A minibinder for translation initiation factor 2 subunit beta

The target, from translation initiation factor 2 subunit beta: MEYAEMLKEAMHSLPESSFEKQRFEVPKVIGHLQGNITVISNFRQIASTLRREPEHLLKFVLKELATPGSLKPKGLLIGAKVPAIKINEKIRQYAHEYVLCRECGKPDTQLLKEDNLAYLKCTACGTKYPVKGRG

The starting binder, 63 residues long: SRKRMIRLFKKAIISALIIWQVYGELSEEEKLRNYRKIFRIYFGKADEELIERLSKDILKIFQ

The predicted pose of the binder on its target:
């Protein structure tokens, strides 16, 4: 099968709107070190921008960093010195897995829980598929 | 099969769209590095010519 034909067919299988640049960005963390812990002051703002529960994002980030931590009124406290770059990478990974639709790439998605299973539903293209659940 | 390859190309395009939309401040070099890394996952390490060609073509599409 010819490469060019497969690429064109794949491109045409996506909605035309998929190729328009959206006003959606994953915010970067704002933080500082306080002794041997890392404080992220805008963590709740980031979760709000992603339209996801702060606890869901928290569990993912701490698991991916393999560090303990907790969410306090002043922000996320991580029980280790972690560079902002690494935290930003995990938040972008979260957006890729739990915010952006795997079928059309758009952020118009809802995280749903049904029968103790988690699903991502895209309101832009209508797809619904299972994702890893987080308690 | 042809259907499987088209699904993989679609996944590659969607991953590139995410990079273009979410990580728009990356340089072309950084975008190429990310495309190569992701496409190696989809197509496997043995298909480096395809990965390189697709990475460069996708970069042109999403300039």
């Amino acid at each position: 099968m010819e490469y060019a034909e497969m690429l064109k067919e794949a491109m045409h299988s996506l909605p035309e709107s998929s190729f328009e640049k959206q006003r959606f960005e994953v915010p970067k963390v704002i933080g500082h070190l306080q002794g041997n812990i890392t404080v992220i002051s805008n963590f709740r703002q980031i979760a709000s921008t992603l339209r996801r529960e702060p606890e869901h994002l928290l569990k993912f980030v701490l698991k991916e960093l393999a560090t303990p931590g907790s969410l306090k009124p002043k922000g996320l406290l991580i029980g280790a010195k972690v560079p902002a770059i690494k935290i930003n990478e995990k938040i972008r990974q979260y957006a890729h897995e739990y915010v952006l639709c795997r079928e059309c790439g758009k952020p118009d998605t809802q995280l749903l829980k049904e029968d103790n299973l988690a699903y991502l539903k895209c309101t832009a293209c209508g797809t619904k598929y299972p994702v890893k659940g987080r308690g | 099969s042809r259907k499987r390859m088209i699904r993989l190309f679609k996944k590659a395009i969607i991953s590139a769209l995410i990079i273009w939309q979410v990580y728009g401040e990356l340089s072309e070099e950084e975008k190429l590095r990310n495309y190569r890394k992701i496409f190696r996952i989809y197509f496997g390490k043995a298909d480096e010519e395809l990965i390189e060609r697709l990475s460069k073509d996708i970069l042109k599409i999403f300039q």

The binder's first helix lies along a largely hydrophobic strip of the target, from Tyr3 to Phe19, and continues toward the target's Phe24, Arg92, His96 and Leu100. The binder's third helix covers target Tyr3, Leu7 and Met11. All structures and binding effects here are computed, and none is measured by experiment. Each mutant is made from and compared with the working design, the best so far, beginning with the starting binder.

Mutant 1. Changing the binder's phenylalanine 9 to arginine and leucine 54 to glutamate has a strongly negative predicted effect. Both original side chains rest against target Tyr3 and Leu7, and Phe9 also meets the target's Met6. The mutant cannot be placed reliably on the target. Burying charges in this oily patch is a likely cause, though the replacements cannot be judged separately.

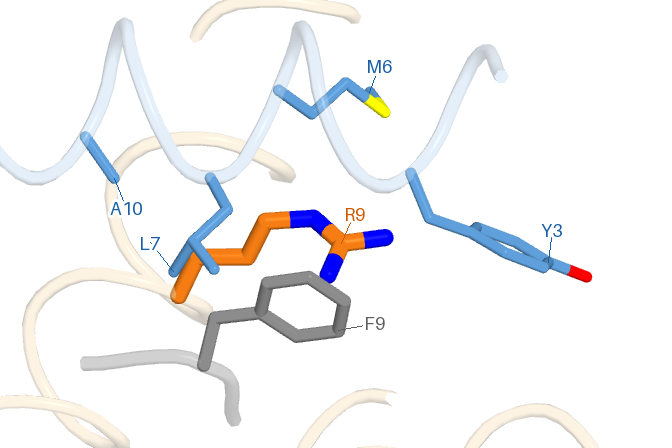
Phenylalanine 9 to arginine, with the old side chain in gray, the new one in orange, and target Tyr3, Met6, Leu7 and Ala10 in blue. Dashes in these pictures mark polar contacts in a single prediction; a bond that most other predictions lack is treated as absent in the text.

Mutant 2. Isoleucine 18 to arginine, together with glutamate 25 to aspartate, is expected to help. Isoleucine touches target His96 and Leu100. Arginine keeps those contacts, reaches Arg102 and Gly105, and hydrogen bonds to the backbone of His96, Leu100 and Cys101, whose carbonyls suit its guanidinium group. Binder Asp25 forms a salt bridge with target Arg92, where glutamate has no lasting partner. Either gain could matter, and both replacements enter the working design.

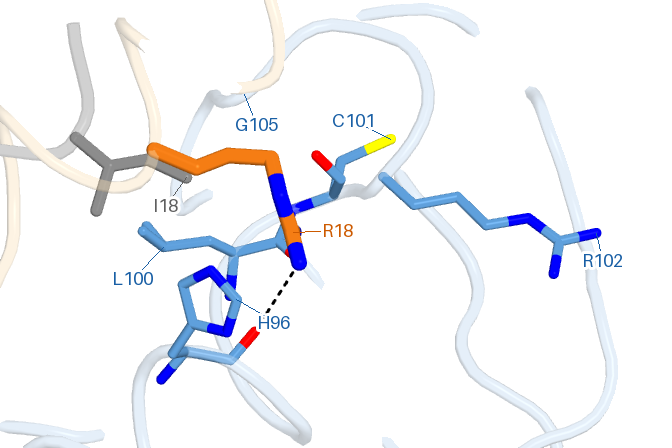
Isoleucine 18 to arginine, beside target His96, Leu100, Cys101, Arg102 and Gly105.

Mutant 3. For phenylalanine 9 to methionine with lysine 10 to threonine, the predicted effect is negative. Methionine still meets target Tyr3, Met6 and Leu7, while position 10 trades target Ala10 for Ser13. Binder Ile13, Trp20 and Tyr23 also lose contacts, although Asp25 gains a salt bridge to target Lys28. A flexible chain may fill the patch less well than a ring, but the threonine could equally be responsible.

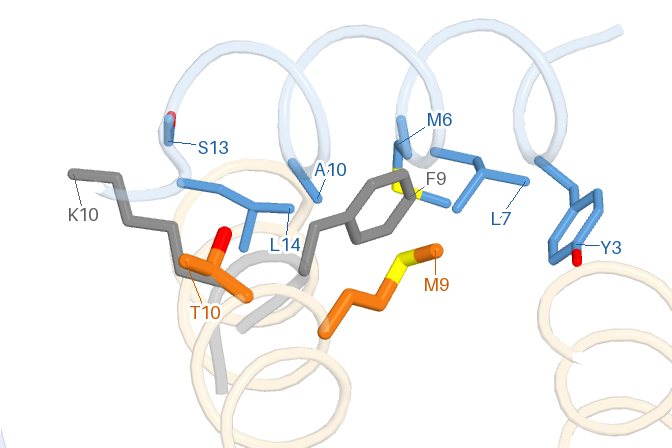
Phenylalanine 9 to methionine and lysine 10 to threonine, with target Tyr3, Met6, Leu7, Ala10 and Ser13.

Mutant 4. Leucine 17 to lysine and lysine 31 to leucine leave the prediction essentially unchanged. Leu17 lies against target Ser18 and Gly105; lysine keeps Ser18 and hydrogen bonds to the backbone of target Ser17 and Cys104. Position 31, on the binder's second helix, has no stable target contact in either form. Binder Trp20 gains contacts and Tyr23 loses target His96. Neither replacement is kept from this mutant.

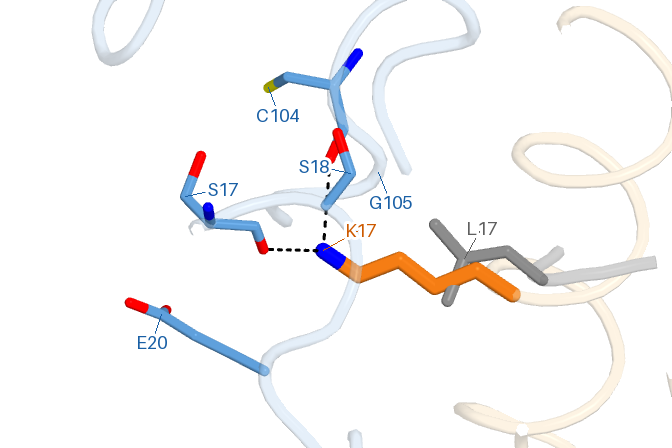
Leucine 17 to lysine, near target Ser17, Ser18, Cys104 and Gly105.

Mutant 5. Leucine 17 to lysine alone has a positive predicted effect and joins the working design. Lysine stays against target Ser18 and hydrogen bonds to the Ser17 backbone, while binder Trp20 picks up target Gln22 and Arg23. A long chain with a polar tip seems to suit this polar edge. The comparison suggests that Leu31 cancels the benefit in mutant 4, perhaps through the binder's own fold.

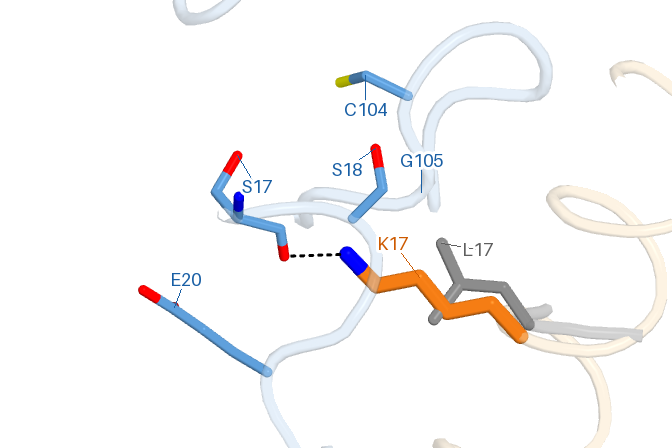
Leucine 17 to lysine, with target Ser17, Ser18, Glu20, Cys104 and Gly105.

Mutant 6. Phenylalanine 9 to tyrosine plus arginine 18 to tyrosine is expected to hurt badly. No dependable complex emerges, so only the old contacts offer clues. Tyr9 would bring a hydroxyl among target Tyr3, Met6 and Leu7, and Tyr18 would probably give up arginine's hydrogen bonds to the backbone of target His96 and Cys101. Either could be costly.

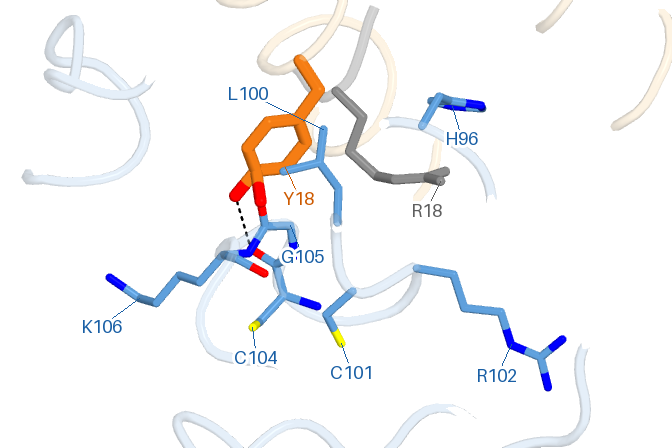
Arginine 18 to tyrosine, beside target His96, Leu100, Cys101, Arg102 and Gly105.

Mutant 7. The predicted effect of aspartate 57 to leucine is negative. Aspartate hydrogen bonds to target Tyr3, whereas leucine leans on target Leu7, and binder Arg53 loses its own contact with Tyr3. The added hydrophobic contact apparently fails to repay these losses.

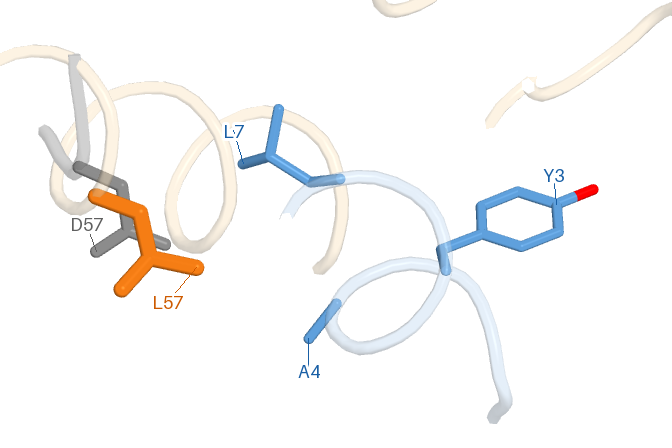
Aspartate 57 to leucine, with target Tyr3, Ala4 and Leu7.

Mutant 8. Combining leucine 54 to phenylalanine with isoleucine 61 to arginine gives a large negative predicted effect. Both positions keep their target partners, Tyr3 and Leu7 for 54 and Met11 and Phe19 for 61, so those contacts explain little. Nearby, binder Ile13 loses target Met11. Extra bulk at 54 or a charge among nonpolar neighbors at 61 may be responsible: touching the same residues does not guarantee an equally good fit.

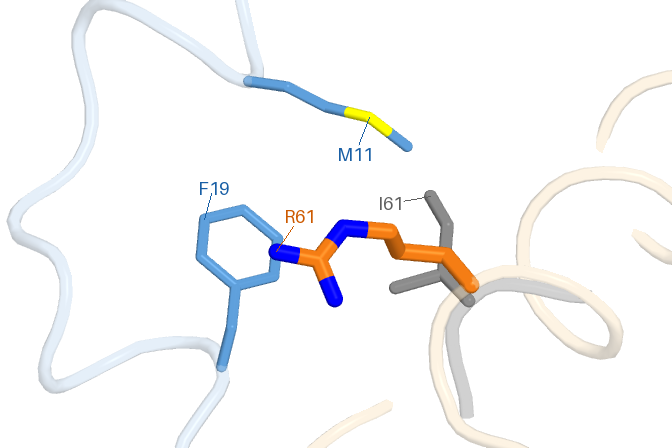
Isoleucine 61 to arginine, next to target Met11 and Phe19.

Mutant 9. Isoleucine 6 to tryptophan and glycine 24 to isoleucine are expected to hurt greatly. Ile6 nestles among target Met6, Glu9 and Ala10, while Gly24 only grazes target Arg23. The mutant's position on the target is uncertain. Tryptophan may be too large for the space between the helices, or a branched side chain may strain the binder's loop.

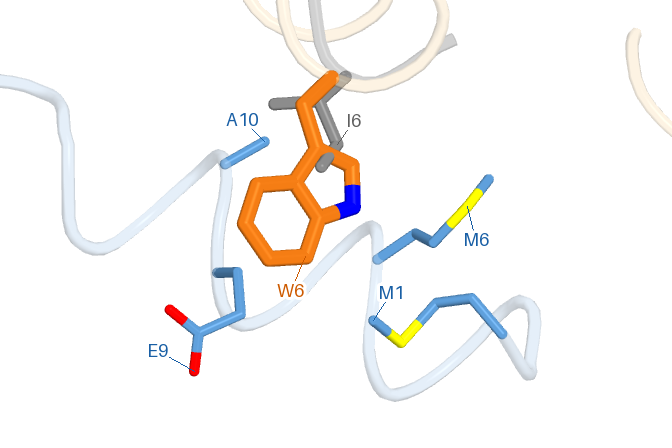
Isoleucine 6 to tryptophan, among target Met1, Met6, Glu9 and Ala10.

Mutant 10. Phenylalanine 9 to leucine is expected to hurt. The ring spans target Tyr3, Met6 and Leu7, but leucine reaches only Met6, and binder Leu54 also loses target Leu7. This replacement isolates position 9 and suggests that hydrophobicity is not enough there; the size and shape of the phenyl ring appear to matter.

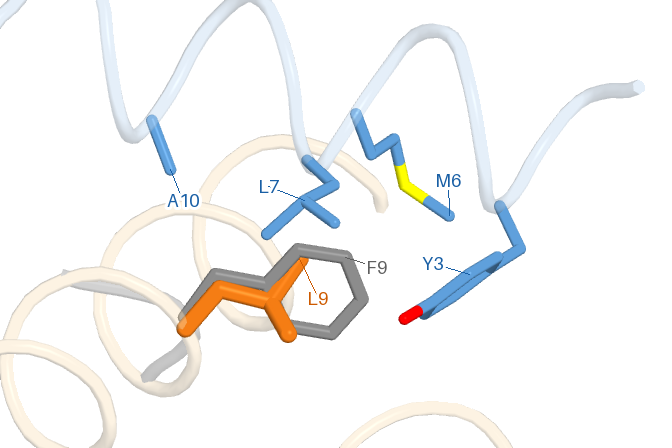
Phenylalanine 9 to leucine, with target Tyr3, Met6, Leu7 and Ala10.

Mutant 11. Aspartate 57 to methionine is predicted to be about neutral and is not kept. The hydrogen bond to target Tyr3 disappears, as it does with leucine, but methionine stretches across target Ala4, Leu7 and Lys8. That broader contact may compensate for the lost bond in a way the shorter, branched leucine cannot.

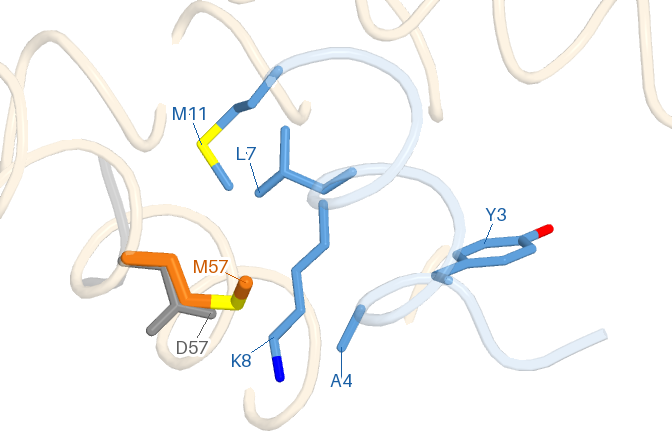
Aspartate 57 to methionine, near target Tyr3, Ala4, Leu7 and Lys8.

Mutant 12. Glutamine 21 to methionine makes little predicted difference, so glutamine stays. Methionine gives up hydrogen bonds with target Arg23 and the Gly105 backbone, but lies against Arg23, Phe24 and Leu100. The main-chain hydrogen bond to target Phe24 survives. Nonpolar contact seems to make up for the polar losses.

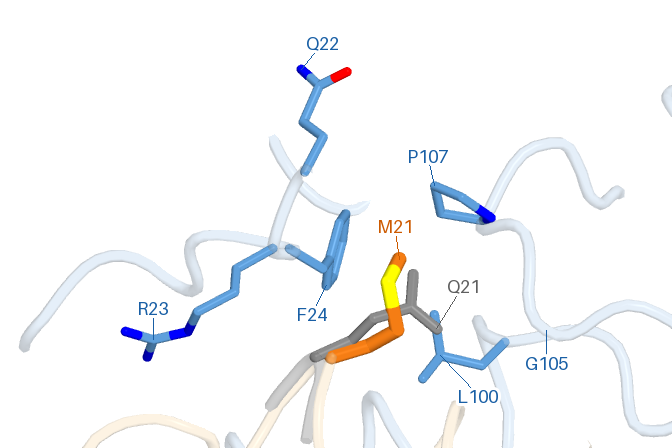
Glutamine 21 to methionine, with target Arg23, Phe24, Leu100 and Gly105.

Mutant 13. With leucine 50 to methionine and arginine 53 to valine, the prediction holds about level. Both positions touch target Tyr3 before and after, and the other contacts are unaltered. This edge of the interface appears to tolerate some variety, though neither replacement is carried forward.

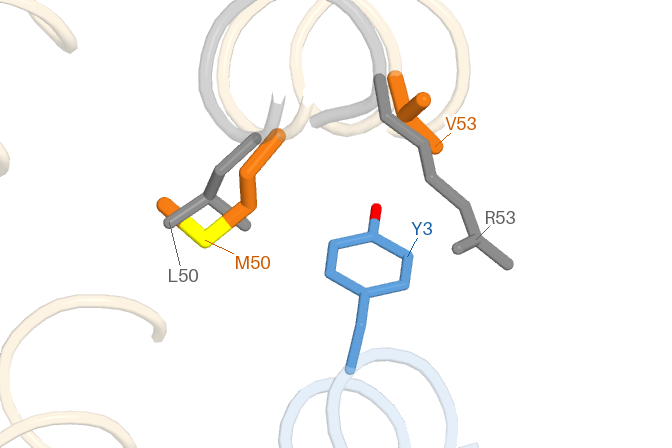
Arginine 53 to valine and leucine 50 to methionine, beside target Tyr3.

Mutant 14. Tryptophan 20 to tyrosine with glutamate 28 to aspartate has a positive predicted effect, and both pass into the working design. Tyrosine keeps target Lys21 and Arg23, but loses Gln22 and a backbone hydrogen bond to Arg23. Binder Val22 shifts from target Arg92 and Leu100 to Phe24. Position 28 has no persistent target partner either way. The contacts do not clearly explain the gain or assign it to one replacement.

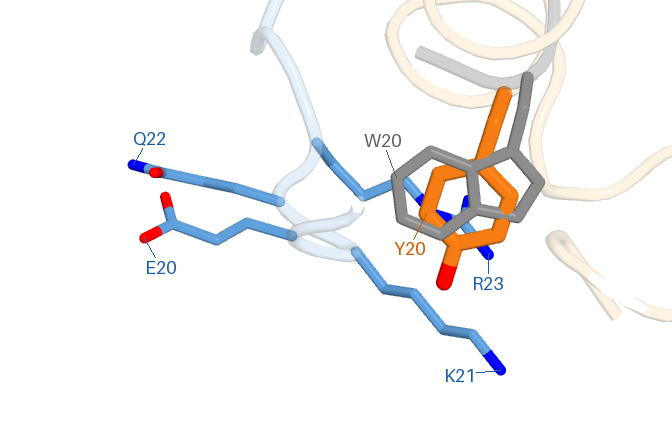
Tryptophan 20 to tyrosine, along target Glu20, Lys21, Gln22 and Arg23.

Mutant 15. Lysine 17 to leucine, paired with phenylalanine 62 to methionine, is expected to hurt severely. Leucine remains against target Ser18 but cannot make lysine's hydrogen bonds to the backbone of Ser17 and Cys104. Methionine only brushes target Phe19, where Phe62 supplies an aromatic partner. Mutant 5 suggests that losing the lysine explains part of the drop, and losing the ring may add to it.

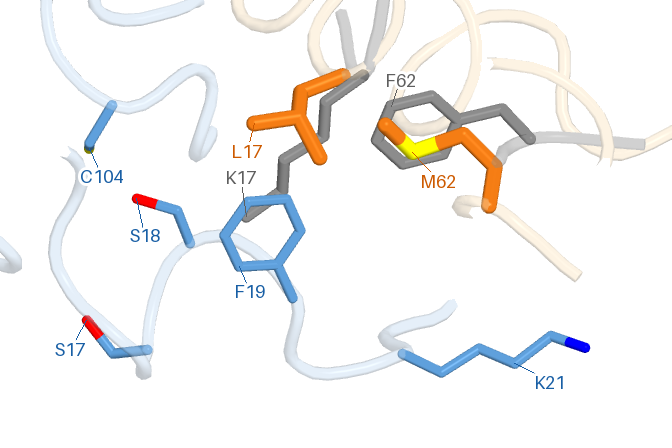
Lysine 17 to leucine and phenylalanine 62 to methionine, with target Ser17, Ser18, Phe19 and Cys104.

Mutant 16. Glycine 24 to tyrosine has no appreciable predicted effect. Where glycine scarcely reaches target Arg23, tyrosine rests against it and hydrogen bonds to target Glu25. However, binder Tyr20 loses Arg23, and binder Tyr23 loses its bond to the target's Gln93 backbone. Gains and losses plausibly cancel, and glycine remains.

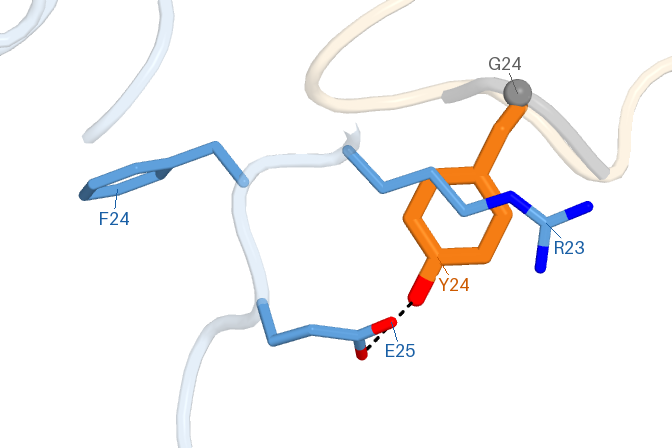
Glycine 24 to tyrosine, near target Arg23, Phe24 and Glu25.

Mutant 17. The predicted effect of isoleucine 14 to valine with alanine 46 to glutamate is negative. Valine, one carbon smaller, keeps target Glu103 and Cys104 but no longer reaches target Leu14. Isoleucine may be valuable for bridging these segments. Binder position 46 makes no sustained target contact in either form, though an effect on its loop cannot be excluded.

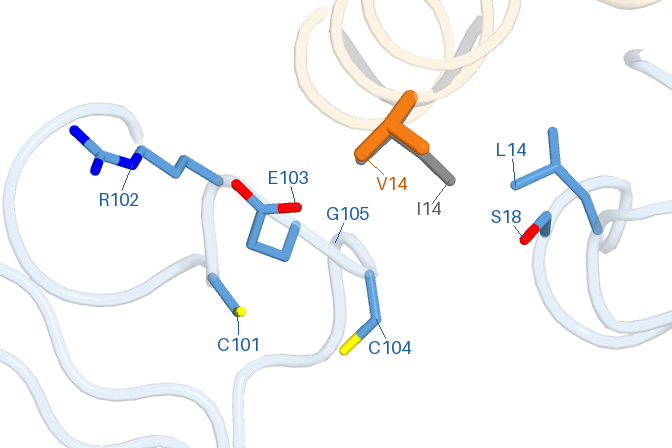
Isoleucine 14 to valine, with target Leu14, Glu103 and Cys104.

Mutant 18. Serine 15 to arginine and phenylalanine 62 to proline produce a sharply negative predicted effect. Ser15 has no regular target partner, and Phe62 lies against target Phe19. With no trustworthy model of the mutant complex, the cause is uncertain. Proline removes the aromatic ring and constrains the backbone, while arginine may crowd its surroundings.

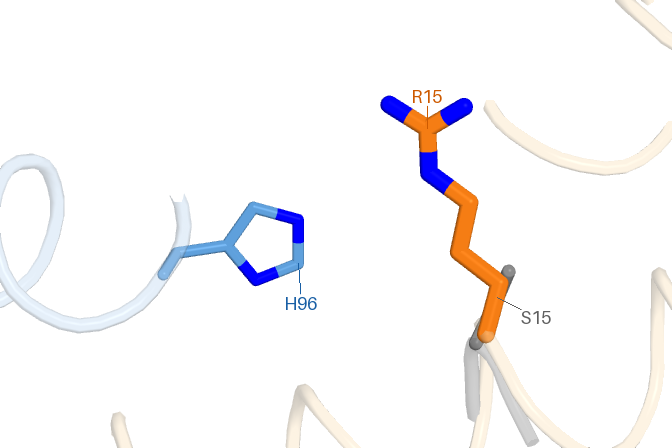
Serine 15 to arginine, with target His96.

Mutant 19. Glutamine 21 to leucine with aspartate 25 to glutamate is expected to hurt a great deal. Leucine retains target Leu100 but loses the hydrogen bonds to the backbone of Phe24 and Gly105. Glutamate, despite having aspartate's charge, loses the salt bridge to target Arg92. Since the tolerated methionine at 21 also lacks the Gly105 bond, the Phe24 bond and the salt bridge are the likelier causes.

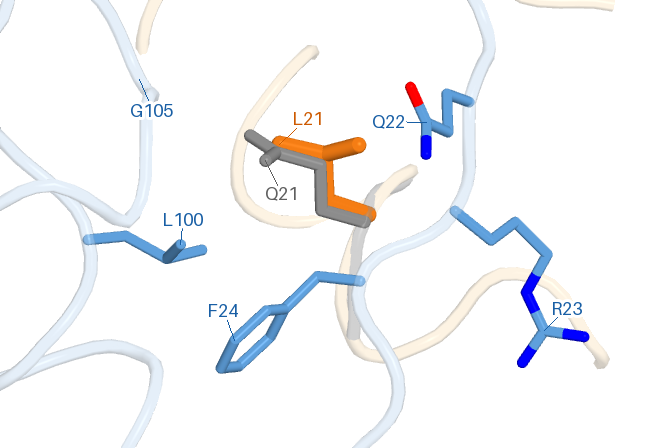
Glutamine 21 to leucine, beside target Arg23, Phe24, Leu100 and Gly105.

The best design overall is mutant 14, which is predicted to be far better than the starting binder and has a confidently modelled interface. It carries leucine 17 to lysine, isoleucine 18 to arginine, tryptophan 20 to tyrosine, glutamate 25 to aspartate and glutamate 28 to aspartate.

Its sequence: SRKRMIRLFKKAIISAKRIYQVYGDLSDEEKLRNYRKIFRIYFGKADEELIERLSKDILKIFQ

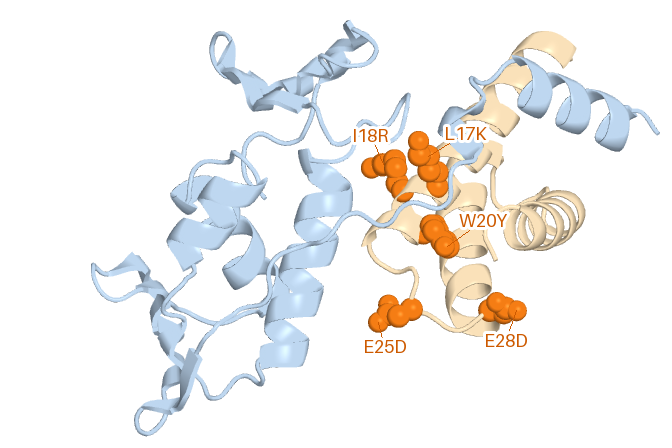
The whole final complex, with the target in pale blue, the binder in pale orange, and side chains that differ from the start as orange spheres.

Along the target's strip from Tyr3 to Phe19, the predictions favor closely fitted hydrophobic side chains. The clearest case is binder Phe9. Isoleucines at 6, 14 and 61, Leu54 and Phe62 also appear worth keeping, though that evidence comes from paired replacements. Around target Tyr3, binder positions 50 and 53 allow some variation, and 57 accepts either a hydrogen-bonding aspartate or a far-reaching methionine, but fares worse with leucine.

Where the target exposes backbone, the predictions favor long hydrogen-bond donors: lysine at binder position 17 and probably arginine at 18. They also favor a residue at 21 that preserves the main-chain bond to target Phe24. Aspartate at 25 facing target Arg92, and tyrosine at 20 against target Lys21 and Arg23, each belong to a favored pair. The pattern argues against putting charge or much extra bulk into the hydrophobic strip, trimming the side chains that span it, or giving up polar contacts for only a little nonpolar surface.